The target is an HPt domain-containing protein from Planctomycetota.

Target sequence: MDSESDSKPVSNDRSPIHSDFESDPDLQDLVVLFVDELGSRVDSIRQAFVEEDVAALRRIAHQLKGSAGGYGFDPIGDAASRLEYELLGDEAAISSLSERVEDLIANCRAAVRPDPRSEEH

Starting binder: MGKKKSKSEERKERRKERRYLVRINLKLHSVFNDVEGAYEEVAKIAEKIEDDEVKEELAEILENLEGLWDIINRIMKEILKLMRKIKPD

The predicted pose of the binder on its target:
């Protein structure tokens, strides 16, 4: 049985997500701080999902729903809101949440760090 | 005797004021992270406590710390609205 034929790396060709603030040089430091911390948040989301820790998933989703728009990443906030909404349902079965979790992770991984070199001359 | 500012001087002032406002949100970003650290510490301690009444009070403190995240995020959005009133150009 050859496991390579149907198993491929999860590769999202999702379009890059640029901050609404990307073209504002006064806001670039804030955007950079948020994007640089997203990797750690993705790791926490994955860990909570694998461990079936519904409370941790809800907490992380709530944090991102509330904060992402302040850094110009409404798509991340929207994905977090969808995940939190399903977690607050009466039957928060973790196995039914994989689509929302993957959607949130994909949005976080698609976020673009502003390039400060574009301002050099 | 008052001197009228040129358009170039007015643009410099607007950019300076916007940078002052951004410094507030840079501080609030740090405060948000510190509240996360406090949340994690309280949660760890709550797991170690055996007294049920103390555990219940720590759970209420955790809820209050989540409320602080919401307040911080609201304030940061209010600062962004002020920045939009001060156009960069």
């Amino acid at each position: 049985m050859d496991s390579e034929s149907d198993s491929k790396p999860v590769s999202n060709d999702r379009s890059p997500i640029h901050s609404d603030f990307e073209s504002d040089p006064d806001l670039q430091d804030l955007v950079v701080l948020f994007v640089d911390e997203l990797g750690s948040r993705v790791d926490s989301i994955r860990q909570a999902f694998v461990e079936e820790d519904v409370a941790a998933l809800r907490r992380i989703a709530h944090q991102l729903k509330g904060s992402a728009g302040g850094y110009g990443f409404d798509p991340i906030g929207d994905a977090a809101s969808r995940l939190e909404y399903e977690l607050l349902g009466d039957e928060a079965a973790i196995s039914s949440l994989s689509e929302r979790v993957e959607d949130l992770i994909a949005n976080c991984r698609a976020a673009v760090r502003p390039d400060p070199r574009s301002e050099e001359h | 005797m008052g001197k009228k500012k040129s358009k170039s001087e007015e643009r410099k002032e607007r950019r300076k004021e916007r940078r002052y406002l951004v410094r507030i949100n840079l501080k609030l970003h740090s405060v948000f992270n510190d509240v996360e650290g406090a949340y994690e510490e309280v949660a760890k301690i709550a797991e170690k406590i055996e007294d049920d009444e103390v555990k219940e009070e720590l759970a209420e403190i955790l809820e209050n710390l989540e409320g602080l995240w919401d307040i911080i995020n609201r304030i940061m959005k209010e600062i962004l609205k002020l920045m939009r009133k001060i156009k960069p150009d």

Every structure and outcome here comes from computation, not from measurement.

Problem: The binder's Arg18, on its first helix, forms salt bridges with the target's Asp24 and Asp26. Is R18I predicted to be tolerated without loss of affinity?

Solution: No, predicted affinity falls. Ile18 rests against Asp26 but cannot pair with either carboxylate, which probably outweighs a new bridge from the binder's Lys87 to Asp24.

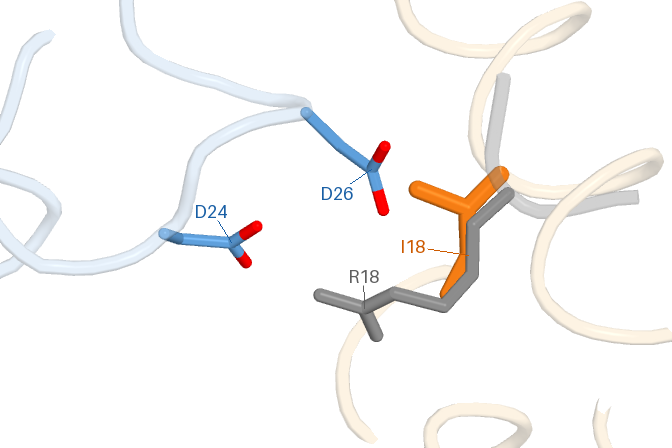
R18I beside the target's Asp24 and Asp26, with the old side chain gray, the new one orange and target residues blue. The close-ups each come from a single predicted structure, whose polar contacts are dashed; the description keeps to bonds found in a majority of the models.

Problem: On the same helix, Leu26 lies against the target's Asp29 and Leu30, and Glu36 pairs with its Arg41. Is the modelled effect of L26Q+E36K on affinity positive, negative or null?

Solution: Negative. Gln26 only grazes the target, and Lys36 has no salt bridge. Lost nonpolar packing, the reversed charge or both could be responsible.

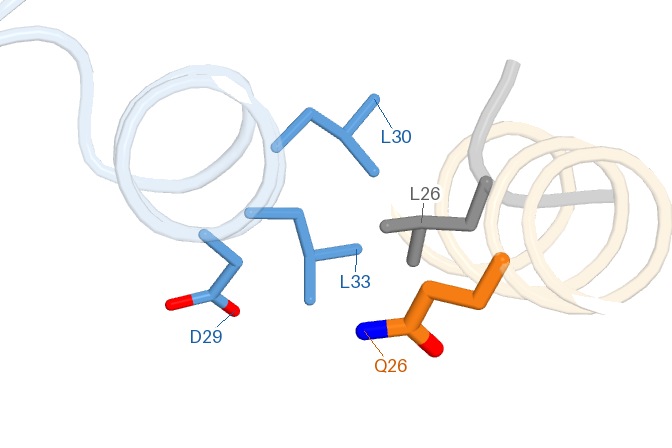
L26Q with the target's Asp29, Leu30 and Leu33.

Problem: The binder's Tyr39 leans on the target's Arg59, while Trp69, on the second helix, covers Arg59 and Gln63. Does Y39F+W69Q reduce computed affinity?

Solution: No, it increases, and this variant becomes the best design so far. Phe39 keeps the Arg59 contact, Gln69 hydrogen-bonds to Gln63, and the binder's Glu36 switches from the target's Arg41 to Arg59. Removing the bulky indole may make room for polar pairing, though neither substitution can be credited alone.

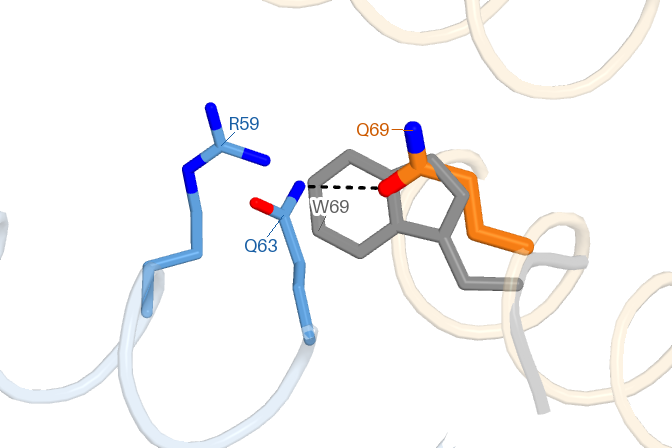
W69Q with the target's Arg59 and Gln63.

Problem: With Y39F+W69Q carried forward, Asn73 on the second helix sits against the target's Gly66 and Ser67. Can you tell me whether N73I improves or worsens predicted binding?

Solution: It worsens it. Ile73 keeps both contacts and reaches the target's Gln63, but the binder's Glu66 and Asp70 stop packing against its His62. A branched side chain may fit this close approach poorly.

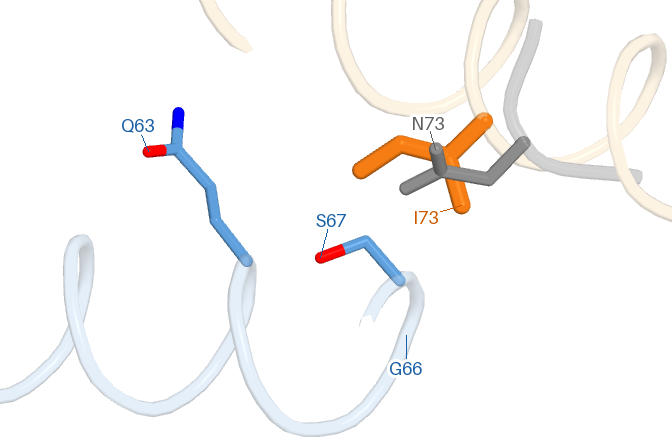
N73I with the target's Gln63, Gly66 and Ser67.

Problem: The binder's Glu36 now pairs with the target's Arg59 and hydrogen-bonds to its Gln63, while Asp70 hydrogen-bonds to its His62. Is E36R+D70E tolerated without loss of modelled affinity?

Solution: No, the modelled loss is large. Glu70 keeps the His62 bond. Arg36 finds the target's Glu37 but gives up both former partners and approaches the positive Arg41. The binder's Glu66 also loses its bridge to the target's Arg58. Charge reversal is the likelier culprit, though the two substitutions are confounded.

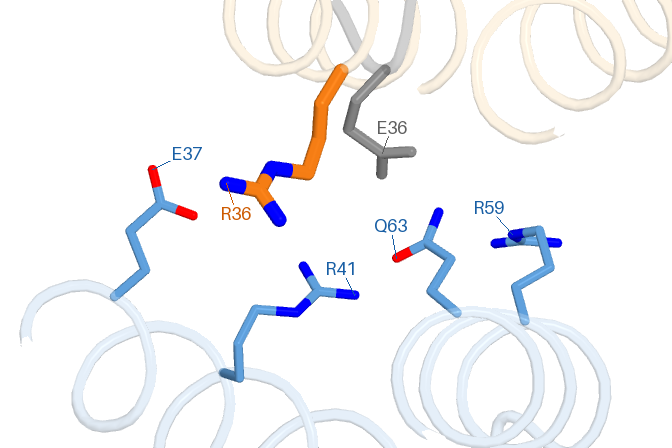
E36R with the target's Glu37, Arg41, Arg59 and Gln63.

Problem: Take the same Glu36, bound to the target's Arg59 and Gln63. Is the predicted effect of E36K alone positive, negative or null?

Solution: Strongly negative. Lys36 loses both interactions and sits near the target's Arg41. This substitution is sufficient to do the damage, presumably because it puts a positive charge among arginines.

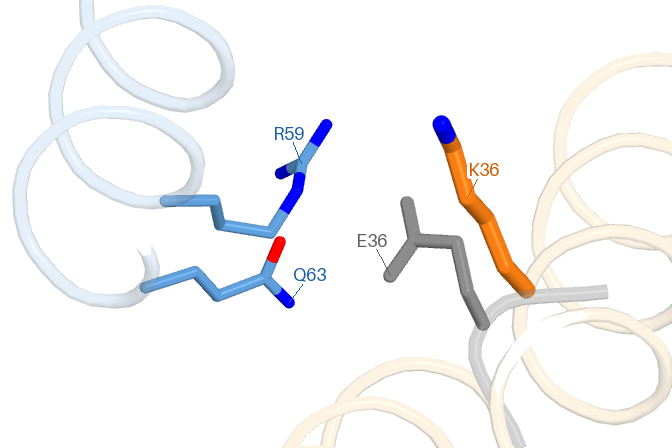
E36K with the target's Arg59 and Gln63.

Problem: Val22, on the first helix, touches the target's Leu30, and the binder's Gln69 hydrogen-bonds to its Gln63. Does V22K+Q69Y reduce expected affinity?

Solution: Yes, it is expected to drop sharply, even though Lys22 gains salt bridges to the target's Asp26 and Asp29. Tyr69 merely rests on Gln63, and the binder's Glu36 loses its hold on the target's Arg59 and Gln63. A large ring at 69 may disrupt this polar network, but Lys22 could share the blame.

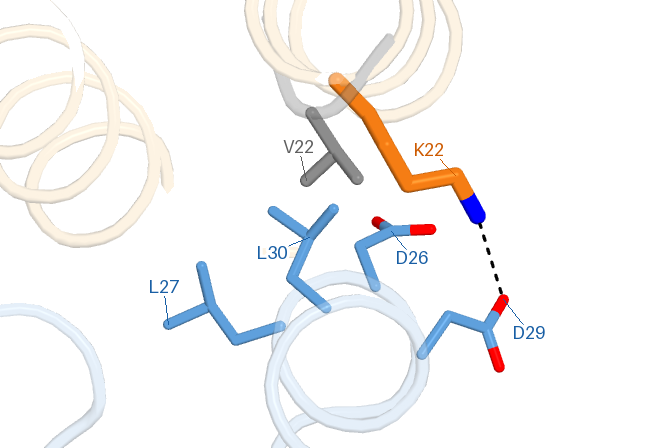
V22K with the target's Asp26, Leu27, Asp29 and Leu30.

Problem: Glu66, on the second helix, pairs with the target's Arg58 and lies against its His62. Can you tell me whether E66A improves or worsens computed binding?

Solution: It worsens it greatly. Ala66 makes no lasting contact with the target. A methyl group has neither the charge nor the reach of glutamate, which suggests that this anchor matters.

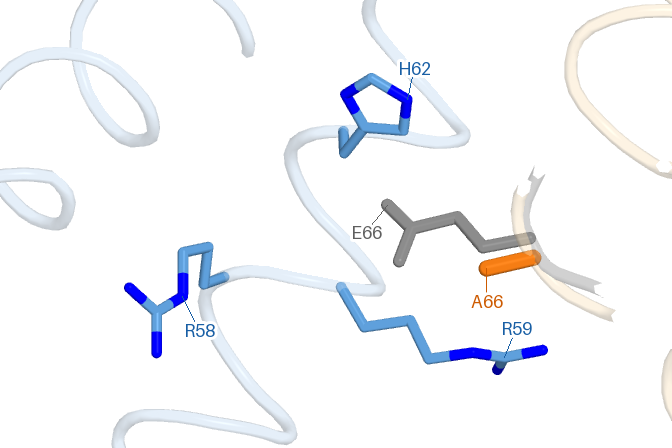
E66A with the target's Arg58, Arg59 and His62.

Problem: His29, on the first helix, nestles against the target's Leu33, Glu37 and Tyr71, hydrogen-bonding to the last two. Is H29Q predicted to be tolerated without loss of affinity?

Solution: No, much of the predicted affinity is lost. Gln29 only brushes Glu37 and Tyr71, and the binder's Asn73 and Met76 lose their packing too. A flexible amide apparently cannot replace a ring that both fills space and directs hydrogen bonds.

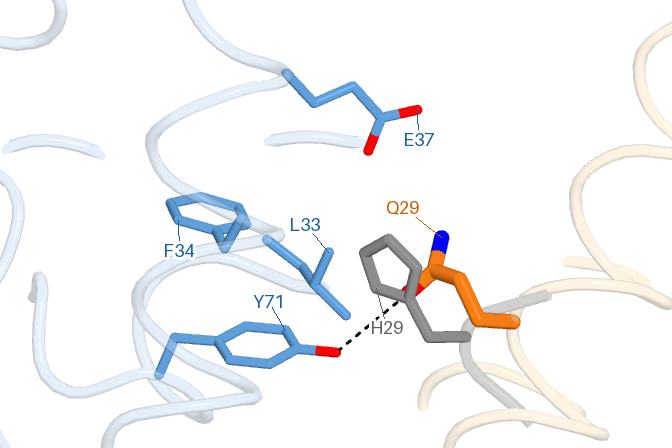
H29Q with the target's Leu33, Phe34, Glu37 and Tyr71.

Problem: The binder's Phe39 rests on the target's Arg59, while its Ala46 has no stable contact. Is the modelled effect of F39Y+A46H positive, negative or null?

Solution: Negative. Tyr39 still lies on Arg59, and His46 does not engage the target. The contacts offer no clear explanation, and either substitution could be responsible.

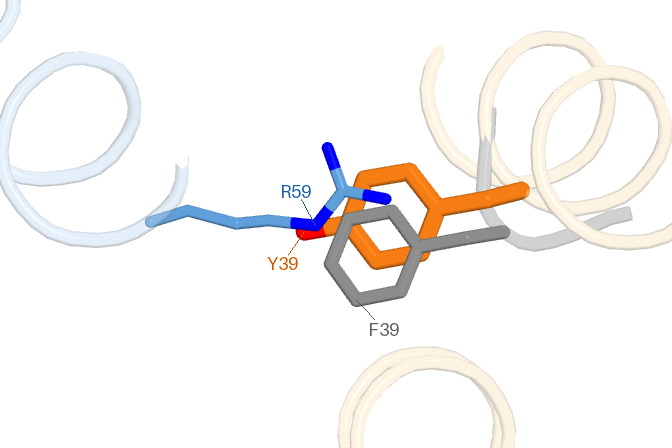
F39Y with the target's Arg59.

Problem: Return to the binder's Glu36 and its target partners, Arg59 and Gln63. Does E36D reduce computed affinity?

Solution: No, it rises, making this the best design so far. Asp36 keeps both interactions, and the binder's Glu40 now also pairs with Arg59. Unlike lysine or arginine, aspartate preserves the negative charge, and its shorter side chain may position Arg59 to meet two acids.

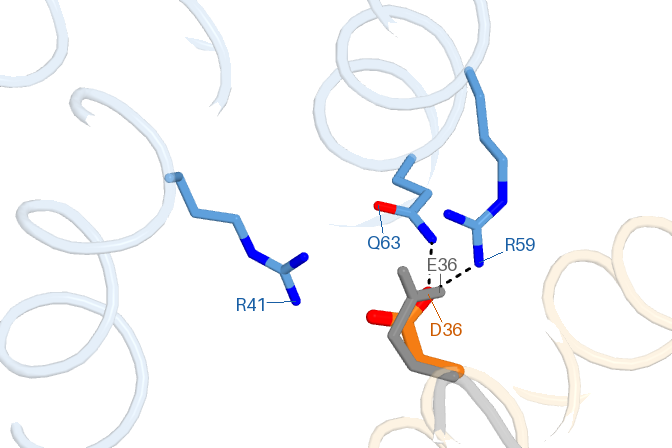
E36D with the target's Arg41, Arg59 and Gln63.

Problem: With E36D also carried forward, the binder's His29 still packs against the target's Leu33 and Tyr71 and hydrogen-bonds to Glu37 and Tyr71. Can you tell me whether H29I improves or worsens predicted binding?

Solution: It worsens it considerably. Ile29 scarcely reaches Leu33 and Tyr71, and the binder's Asn33 loses its own bond to Glu37. Since neither a polar nor a nonpolar replacement serves, the site seems to need histidine's combination of shape and hydrogen bonding.

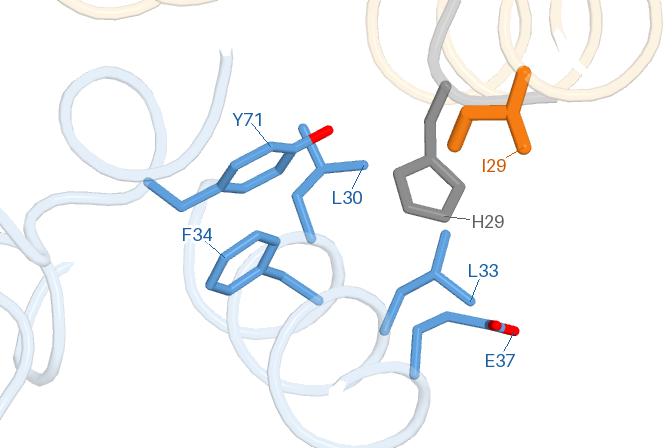
H29I with the target's Leu30, Leu33, Phe34, Glu37 and Tyr71.

Problem: Met83, late in the second helix, touches the target's Leu27. Is M83I tolerated without loss of modelled affinity?

Solution: Yes, modelled affinity is about unchanged, and the best design so far stays as it is. Ile83 also meets Leu27, so either nonpolar side chain seems adequate.

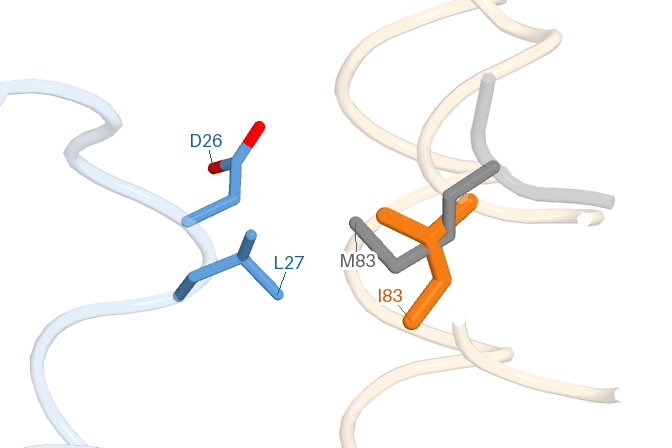
M83I with the target's Asp26 and Leu27.

Problem: One turn earlier, the binder's Leu80 contacts the target's Phe21, Leu27 and Gly70. Is the predicted effect of L80I positive, negative or null?

Solution: Essentially null, and Leu80 stays. Ile80 keeps only Phe21, but the binder's Lys77 gains packing against the target's Gly69 and Gly70, which may compensate.

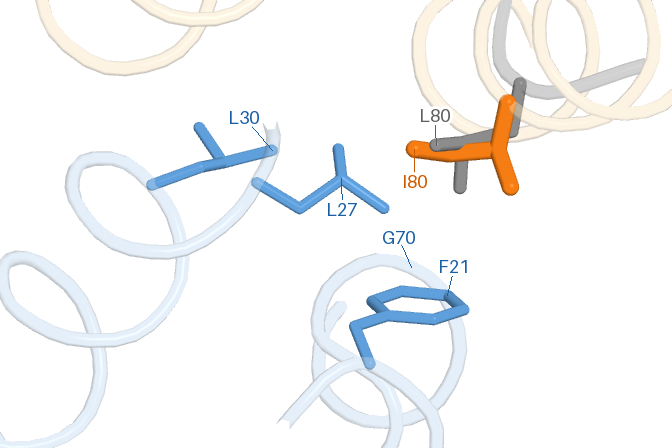
L80I with the target's Phe21, Leu27, Leu30 and Gly70.

Problem: In the best design so far, Val22 lies against the target's Asp26. Does V22W reduce expected affinity?

Solution: Yes, it is expected to decrease. Trp22 touches the target's Asp29 and Leu30 instead. The contacts do not clearly explain the loss, although the indole may be too bulky here.

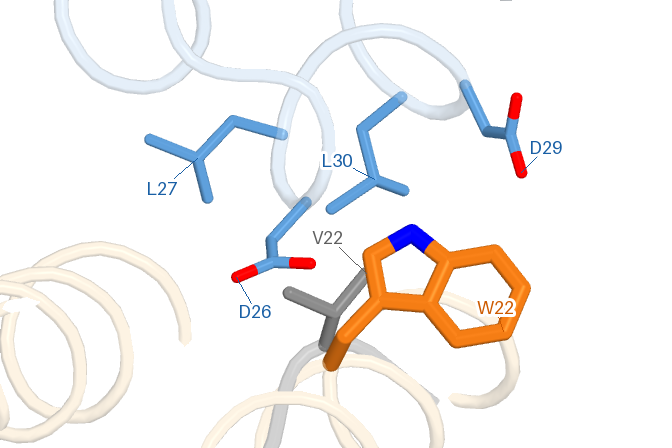
V22W with the target's Asp26, Leu27, Asp29 and Leu30.

Problem: Lys77, on the second helix, hydrogen-bonds to the backbone of the target's Gly66. Can you tell me whether K77S improves or worsens computed binding?

Solution: It worsens it. Ser77 is probably too short to reach the target. The binder's His29 also loses the target's Tyr71, and its Asp36 loses the bond to Gln63, suggesting a wider shift in the fit.

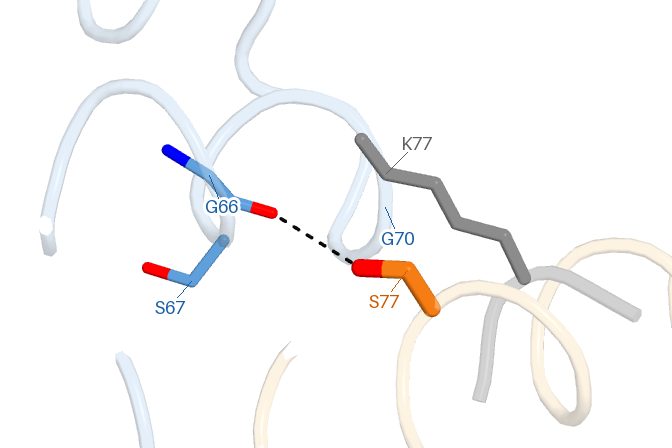
K77S with the target's Gly66, Ser67 and Gly70.

Problem: The binder's Arg19 pairs with the target's Asp26, while its Arg74 has no persistent contact. Is R19K+R74K predicted to be tolerated without loss of affinity?

Solution: Yes, predicted affinity holds about steady, and the variant is not adopted. Lys19 hardly meets Asp26, and Lys74 stays off the interface. The bridge may be dispensable because the binder's Arg15 and Arg18 also pair with Asp26.

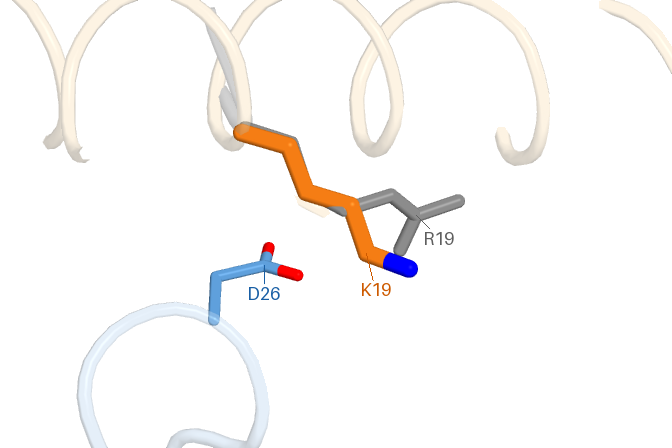
R19K with the target's Asp26.

The best design overall carries E36D+Y39F+W69Q. It has a confidently modelled interface and is predicted to bind far better than the start.

Final binder: MGKKKSKSEERKERRKERRYLVRINLKLHSVFNDVDGAFEEVAKIAEKIEDDEVKEELAEILENLEGLQDIINRIMKEILKLMRKIKPD

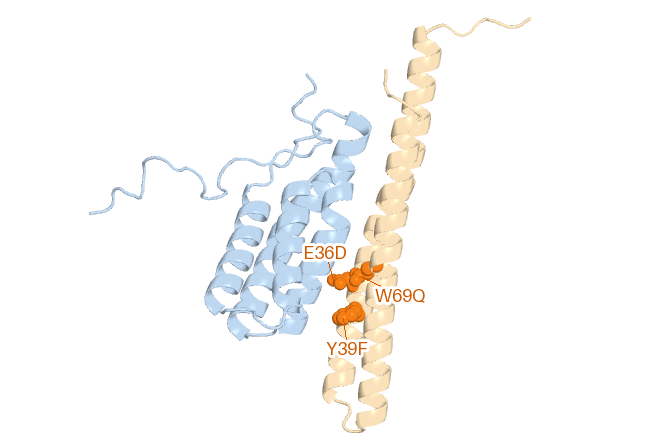
The final complex, with the target pale blue, the binder pale orange and side chains that differ from the start as orange spheres.

What does this target want from a binder? The predictions favor matching its charged patches. Arg18 faces the target's Asp24 and Asp26, while Glu66 meets its Arg58, and Asp36 and Glu40 meet its Arg59. Between these patches, they favor His29 against the target's Glu37 and Tyr71, a compact Asn73 over its Gly66 and Ser67, and a long Lys77 reaching the Gly66 backbone. Phe39 and Gln69 are favored as a pair beside the target's Arg59 and Gln63. Nonpolar side chains at binder positions 80 and 83 cover the target's Phe21 and Leu27, and either position accepts isoleucine.

Above all, the predictions argue against a positive charge at binder position 36, replacing His29 or stripping the acid from 66. They also disfavor isoleucine at 18 or 73, tryptophan at 22, serine at 77 and, less certainly, a large aromatic ring at 69.